# Designing a minibinder against a PemK-like protein

The surface covered by the binder ran across several strands, a neighbouring helix and the surrounding loops of the target, a PemK-like protein from Bifidobacteriaceae. The starting design was a 63-residue minibinder that laid two helices over this area.

Target sequence: MANNHDIPELMPVPEQLHVFDVYRMQVRFDDDPTKSRNHYVAAIVIQADDDGGVAVKLTSNPTWHRAGDVQLPEYEHAGLIHLTTARCAQLVRFLRSDLQGFTGRLSRNDAIRVANAVGEVKPEEQVWL

Starting design: MLKIKNEEMQKIFSEFLRVLAKIAAKILKKDKDLDDDDRIEEIKKVNEIVLEALWEYIEELNR

The two are predicted to dock like this:
Amino acid sequence: MANNHDIPELMPVPEQLHVFDVYRMQVRFDDDPTKSRNHYVAAIVIQADDDGGVAVKLTSNPTWHRAGDVQLPEYEHAGLIHLTTARCAQLVRFLRSDLQGFTGRLSRNDAIRVANAVGEVKPEEQVWL
Amino acid sequence: MLKIKNEEMQKIFSEFLRVLAKIAAKILKKDKDLDDDDRIEEIKKVNEIVLEALWEYIEELNR
């Protein structure tokens, strides 16, 4: 069976959505809201009836540190293939229909790292994408 | 909801997200013998209760 080793294996979106699941979806650029590109995101809130939630943006190639950024040393547990940083100050509201697929769930330690970072971000540092 | 602009609602929701995140961290740090799936479900239930209360409050403001 041939696999693409350069990108995560993308599974169907689960019937039940869970916090700290990692999904793929389009995310708007913070400097141009008319443009977007695909990113992986980690869910931090799931709405009732599993029809949406809030996530933080994930990146594998940050060129500089931002407030709210936290590295995820156990990224492979979540099905990711590159050392991943969660940008916990960059929030994304999503609907189930926005989700293109599912890679896995953050490890407990990485979920703690994300939860702590989200809780410590100052209001002036937050951006909704 | 029409009475509160999206930007103002996002600010209020952002404050609640910070609180929800602090609660999630506490739940994740409970005794290691607990099932991780149970922890994730507990966080989801707490989030649902808090968000439902927030939406009820917003609806009261818009009446």

All structures and binding outcomes described here came from computation, and none was measured. At each step a script changed the binder, and the result was compared with the reference, the best design up to that point.

## Step 1

Carrying L17F+R18E+L28I+K32Q, the binder was predicted to bind far more weakly than the reference, the starting design.

In the reference's first helix, L17 lay against target V45, V54 and W128, R18 hydrogen-bonded to the backbone of target V121, and L28 rested on target F20, A111 and I112. K32, in a loop, had no lasting contact. The variant could not be placed reliably on the target. A bulkier ring, a reversed charge or altered branching could each have disturbed the fit.

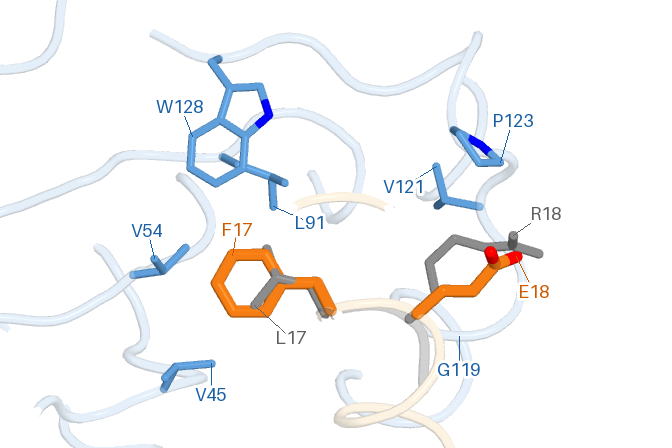
L17F and R18E near target V45, V54, V121 and W128, with old side chains in gray, new ones in orange and target residues in blue. Here and below, any dashes link polar atoms that lie close in one sampled model; a bond that most other predictions lack is treated as absent in the text.

## Step 2

The changes evaluated were M1S+K44E, and the resulting binder was predicted to be tighter than the reference.

Position 1 made no lasting contact in either form. In the second helix, K44 had formed a salt bridge with target D50, touched target I46 and hydrogen-bonded to the backbone of target L17. E44 instead lay against target H18 and V19, hydrogen-bonding to the histidine and to the valine's backbone.

A carboxylate can accept hydrogen bonds from both histidine and backbone amides, which plausibly suited this loop. Although binder R18 and K22 lost their bonds to the target backbone, the pair of changes was carried forward as the new reference.

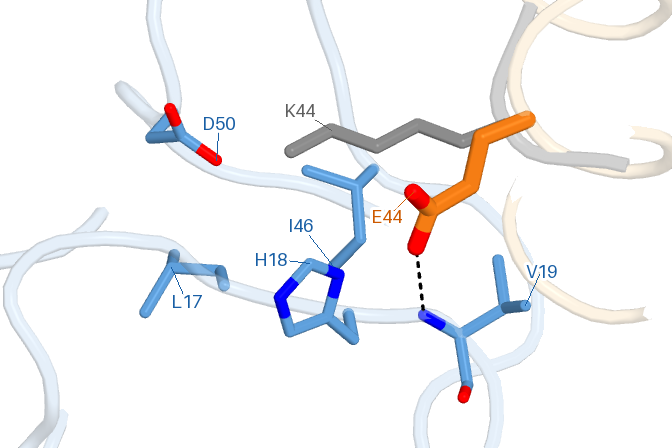
K44E beside target L17, H18, V19, I46 and D50.

## Step 3

The binder received F13K+A25V+L28E+E44Q. The predicted outcome for binding was a steep decline.

F13, in the first helix, had nestled against target V54, R93 and W128, whereas K13 merely brought a positive charge close to R93. E28 put an acid beside hydrophobic target F20 and I112 and lost contact with A111. Q44 kept the bond to the backbone of target V19 but lost that to H18. V25 fitted more closely against target A115 and N116, yet the charges placed on nonpolar surfaces probably outweighed any benefit.

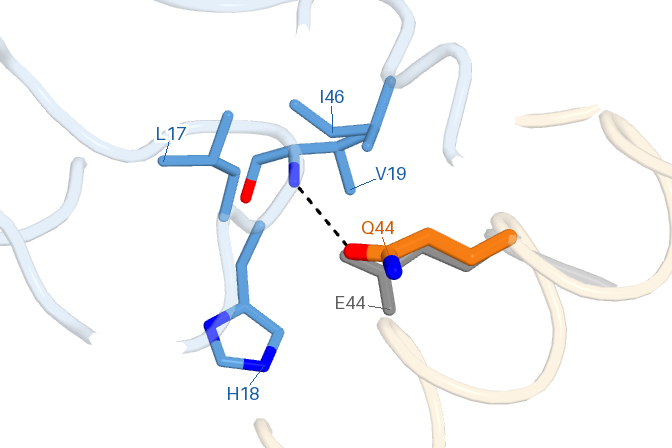
E44Q beside target L17, H18, V19 and I46.

## Step 4

With L17F+R18F, the binder was expected to be far weaker than the reference.

L17 had occupied the patch formed by target V45, V54 and W128, while R18 now leaned on target P123 and hydrogen-bonded to Q126. No trustworthy bound arrangement emerged for the variant. Since both designs containing L17F fared badly, the patch may have been too cramped for a ring, although R18 was replaced both times too.

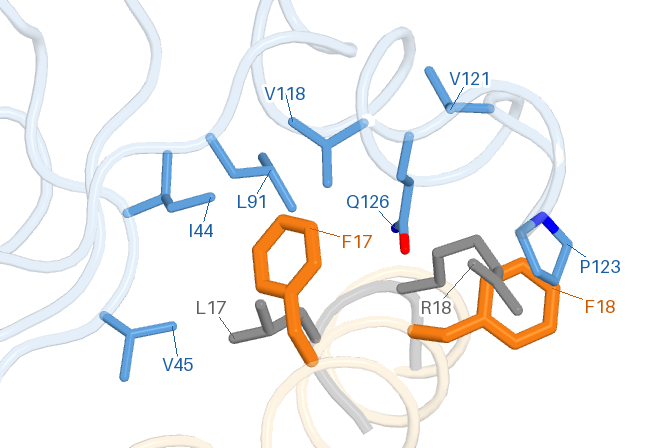
L17F and R18F near target V45, L91, V118, P123 and Q126.

## Step 5

Under evaluation were K3Q+K29E, which gave a binder predicted to be about as tight as the reference.

Neither residue at loop position 3 held on to the target. At the end of the first helix, E29 touched target I112 and hydrogen-bonded to N116, just as K29 had. Both side chains have a nonpolar stem and a polar tip, so the sign of the charge apparently mattered little. The reference stayed.

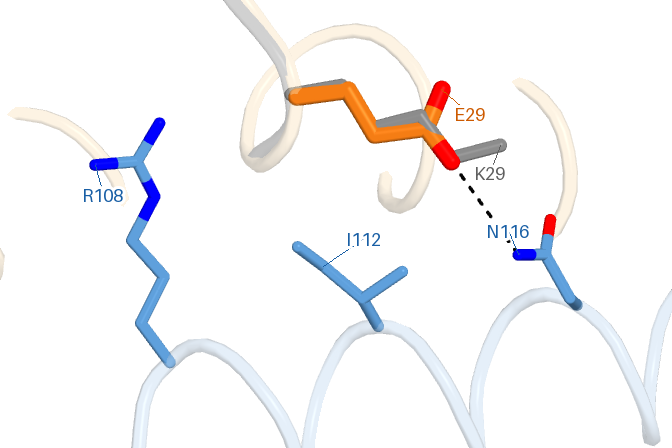
K29E beside target R108, I112 and N116.

## Step 6

The changes L20Y+E44K were made, and predicted binding declined.

L20, in the first helix, had only grazed target V45. Y20 reached target I44 and V45 and hydrogen-bonded to the backbone of I44, while binder L17 shifted away from target W128. K44 recovered its salt bridge with target D50 but gave up the bonds to H18 and V19. This agreed with a preference for glutamate at 44, though the bulky tyrosine may have shared the cost.

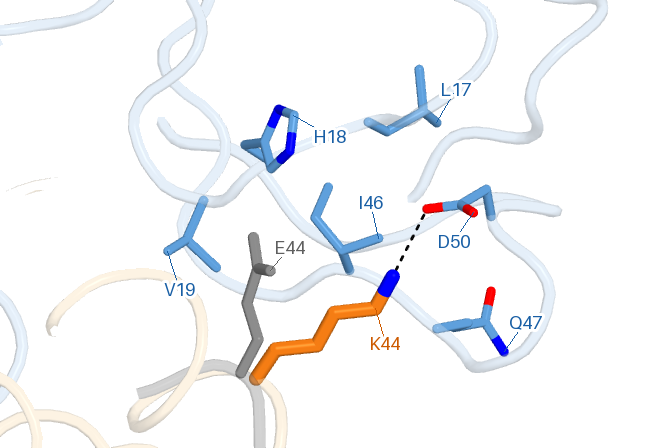
E44K beside target H18, V19, I46 and D50.

## Step 7

Carrying F13Y+L17R+R39L+L51R, the binder was modelled as much weaker than the reference.

Y13 lost all of the phenylalanine's regular contacts. R17 kept target W128 but left V45 and V54, and binder S14 lost its hydrogen bond to W128. Adding a hydroxyl and a charge to this largely hydrophobic patch was the likeliest cause.

In the second helix, L39 removed a positive charge from beside target R108 but scarcely reached it. R51 gained a hydrogen bond to the backbone of target I46, which leucine had only brushed. Neither rescued the design.

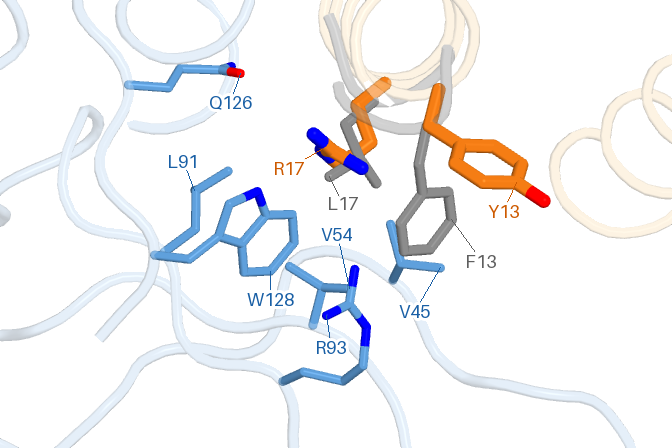
L17R and F13Y near target V45, V54, R93 and W128.

## Step 8

The pair evaluated was F13L+K29I, and the binder was computed to be about as tight as the reference.

L13 retained target W128 but no longer reached V54 or R93. I29 stayed against target I112 without the hydrogen bond to N116. Binder W55 meanwhile gained contacts with target Q47 and R93, perhaps in compensation. A smaller hydrophobic residue thus seemed tolerable at 13, but the reference was kept.

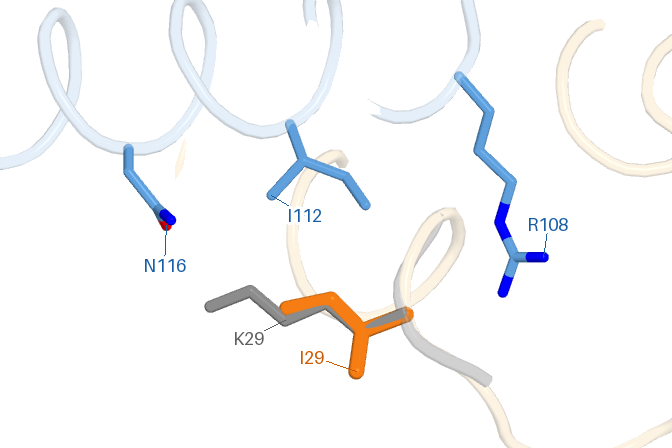
K29I beside target R108, I112 and N116.

## Step 9

The binder was changed by Q10N+R18H+D36E+I43T. The expected result was a large loss of binding.

In the reference, Q10 touched target W128, R18 engaged target P123 and Q126, and I43 in the second helix covered target V19. D36 lay only loosely near target R105 and R108. The variant's position on the target was too uncertain to interpret. Shorter side chains at 10 and 18, and a polar one at 43, may have left those surfaces uncovered.

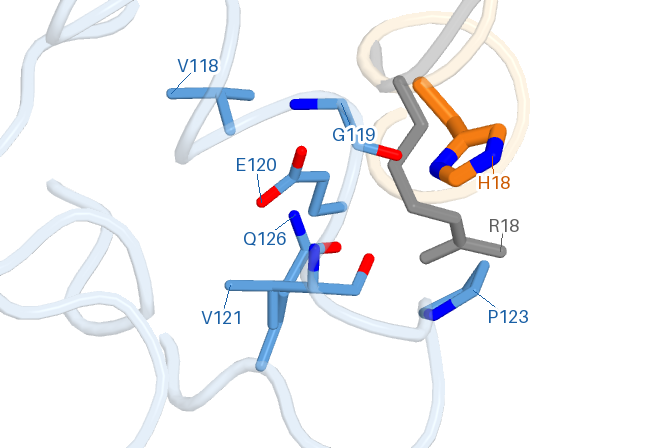
R18H near target V121, P123 and Q126.

## Step 10

Bearing K22M+D36N+N47S+L51K, the binder was predicted to be far weaker than the reference.

K22, in the first helix, had lain against target G119. The other three made only glancing contacts from the second helix: D36 near target R105 and R108, N47 near target V19, I44 and V45, and L51 near target V45 to Q47. The variant yielded no dependable complex, and these modest contacts did not explain so large a drop.

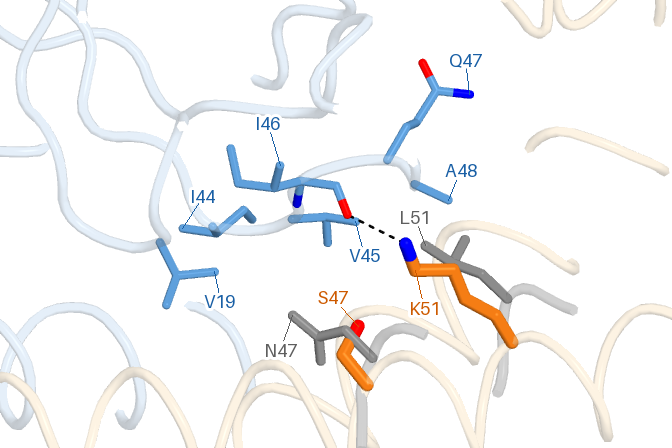
L51K and N47S near target V19, I44, V45, I46 and Q47.

## Step 11

Evaluation of L2I+K5L+Q10M+K29E gave a binder predicted to be tighter than the reference.

The binder's N-terminal loop had previously made no lasting contact. Now I2 lay along target R93, F94 and L95, the backbone of K3 hydrogen-bonded to target R93, and L5 brushed the same arginine. M10 replaced glutamine against target W128, offering a flexible nonpolar chain to the indole ring. E29 kept target I112 but lost the bond to N116.

K29E had appeared neutral in step 5, so the gain more likely came from the newly engaged strand or from M10. All four changes were carried forward as the new reference.

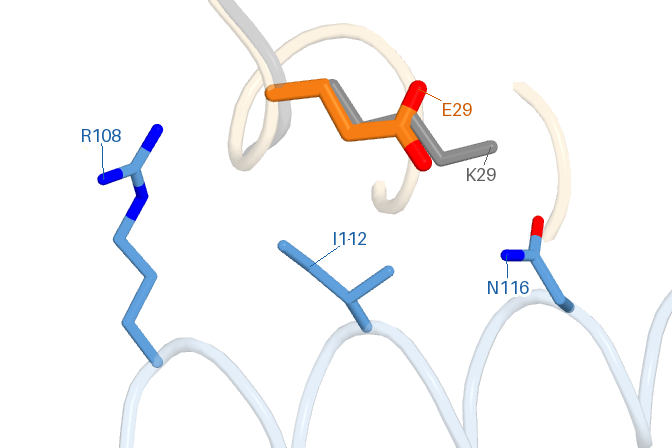
K29E beside target R108, I112 and N116.

## Step 12

The changes made were K3Q+R18P, and the predicted outcome for binding was a decline.

Q3 lost the backbone bond to target R93, and binder I2 slipped off target R93 and L95. P18 touched target G119 in place of the arginine's contacts with P123 and Q126. Proline cannot donate a hydrogen bond and tends to distort a helix, making it the likelier source of the loss.

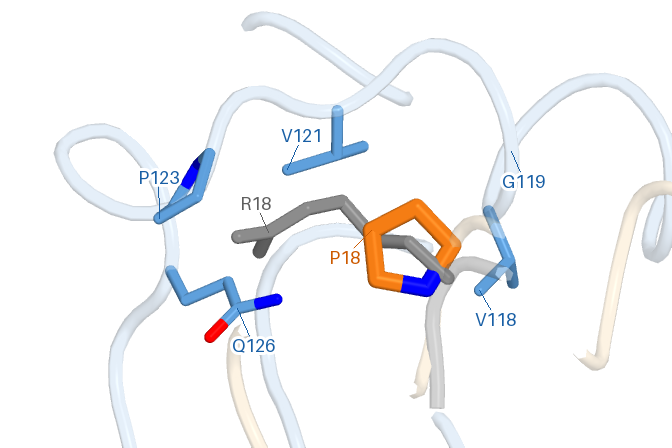
R18P near target G119, P123 and Q126.

## Step 13

Carrying S14K+A21L+E44S+N47S, the binder was expected to be much weaker than the reference.

Two small residues of the first helix had sat close to the target: S14 hydrogen-bonded to target Q126 and W128, and A21 fitted against target A115 and V118. Enlarging them may have pushed the helix away. E44S also removed the carboxylate that bound target H18 and V19, while N47 had been marginal. With no credible placement of the variant, these explanations remained tentative.

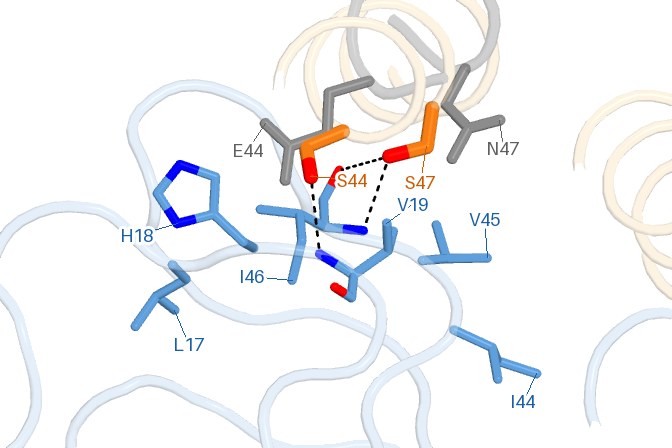
E44S and N47S near target H18, V19, I44 and V45.

## Step 14

The set evaluated was S1N+A21G+D36Q+R39M, and the binder was modelled as looser than the reference.

Position 1 stayed peripheral. G21 only skimmed target A115 and V118, where alanine had fitted snugly. Q36 gained a hydrogen bond to the backbone of target L106, and M39 kept contact with target R108 without the charge repulsion. However, binder K3 lost its backbone bond to target R93. Glycine removes a methyl group and destabilizes helices, so it may have outweighed the gains.

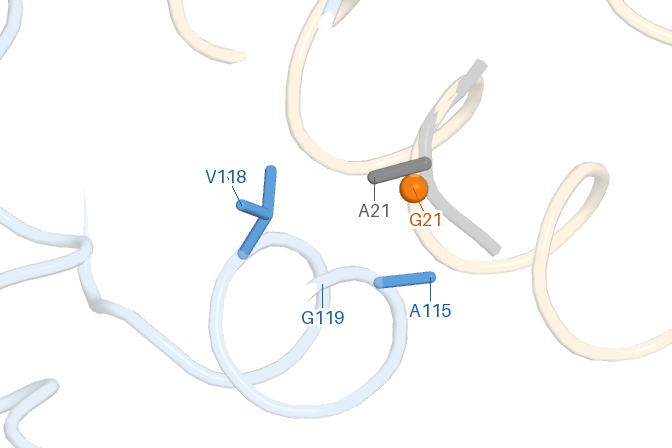
A21G beside target A115, V118 and G119.

## Step 15

The binder was given K3Q+I23K. Predicted binding showed essentially no change.

Q3 preserved the backbone bond to target R93, added a hydrogen bond to the backbone of target F94 and touched L95, though binder I2 lost L95. Position 23, in the first helix, stayed out of the interface. This tolerance of K3Q strengthened the case against proline in step 12. The reference was unchanged.

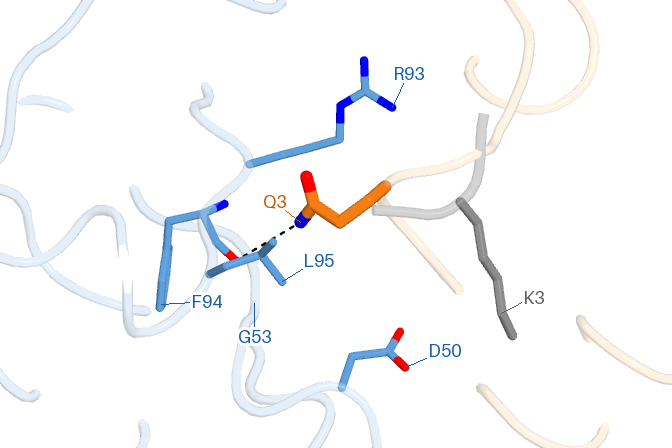
K3Q near target R93, F94 and L95.

## Step 16

With M10K+K22R+I40L+E44H, the binder was predicted to be weaker than the reference.

K10 largely withdrew from target W128. L40, in the second helix, kept target F20 and R105 but lost V19. H44 still bonded to the backbone of target V19, but no longer to H18. R22 added a hydrogen bond to the backbone of target G119, which apparently did not offset the other losses.

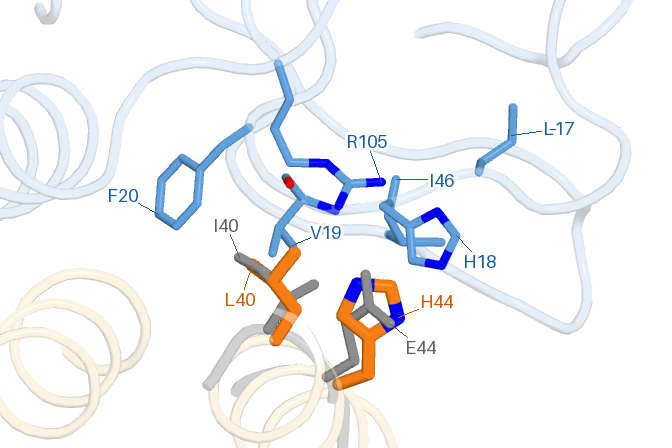
E44H and I40L near target H18, V19, F20 and R105.

## Step 17

The changes evaluated were E15R+E44S, and the resulting binder was computed to be looser than the reference.

R15, in the first helix, settled against target P123, which glutamate had only grazed, while binder S14 lost its bond to target Q126. S44 made no lasting contact, presumably being too short to reach target H18 and V19. Every design that replaced E44 had fared worse, though always with other changes present.

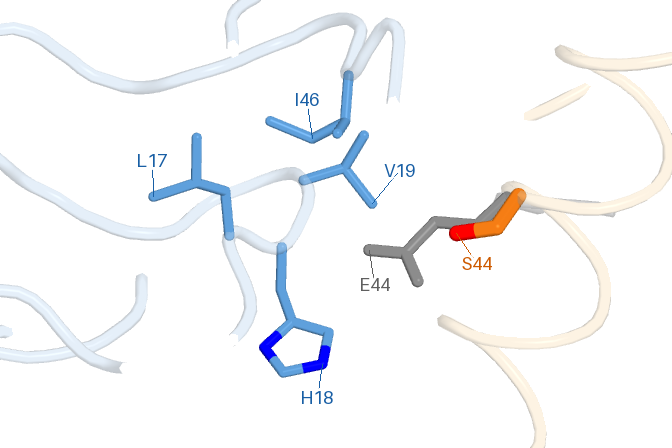
E44S beside target L17, H18, V19 and I46.

## What the target wants from a binder

The best design came from step 11 and carried M1S+L2I+K5L+Q10M+K29E+K44E. Its interface was modelled with confidence, and it was predicted to bind far better than the starting design.

Final design: SIKILNEEMMKIFSEFLRVLAKIAAKILEKDKDLDDDDRIEEIEKVNEIVLEALWEYIEELNR

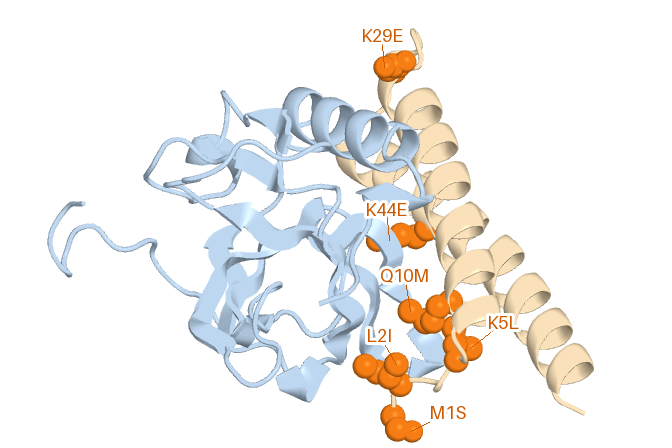
The final complex, with the target in pale blue, the binder in pale orange and side chains that differ from the start as orange spheres.

Because changes always came in groups, preferences at single positions were inferences. Along the first helix, the predictions favored nonpolar side chains around target V45, V54 and W128: methionine at 10, phenylalanine or leucine at 13, and leucine at 17. They favored small residues at 14 and 21, serine for hydrogen bonding and alanine for a close fit. The best design also kept R18 against target P123 and Q126, and L28 against target F20, A111 and I112.

In the second helix, the predictions favored glutamate at 44 for hydrogen bonds to target H18 and V19, supported by isoleucines at 40 and 43 and a salt bridge from D37 to target R105. At the N-terminus, they favored I2 and a backbone bond along the target's R93 to L95 strand. Binder positions 3, 23 and 29 appeared tolerant.

The predictions argued against charges at binder positions 13, 17 and 28, extra bulk at 14, 17 and 21, proline or glycine within the first helix, and trading away the hydrogen bonds of E44.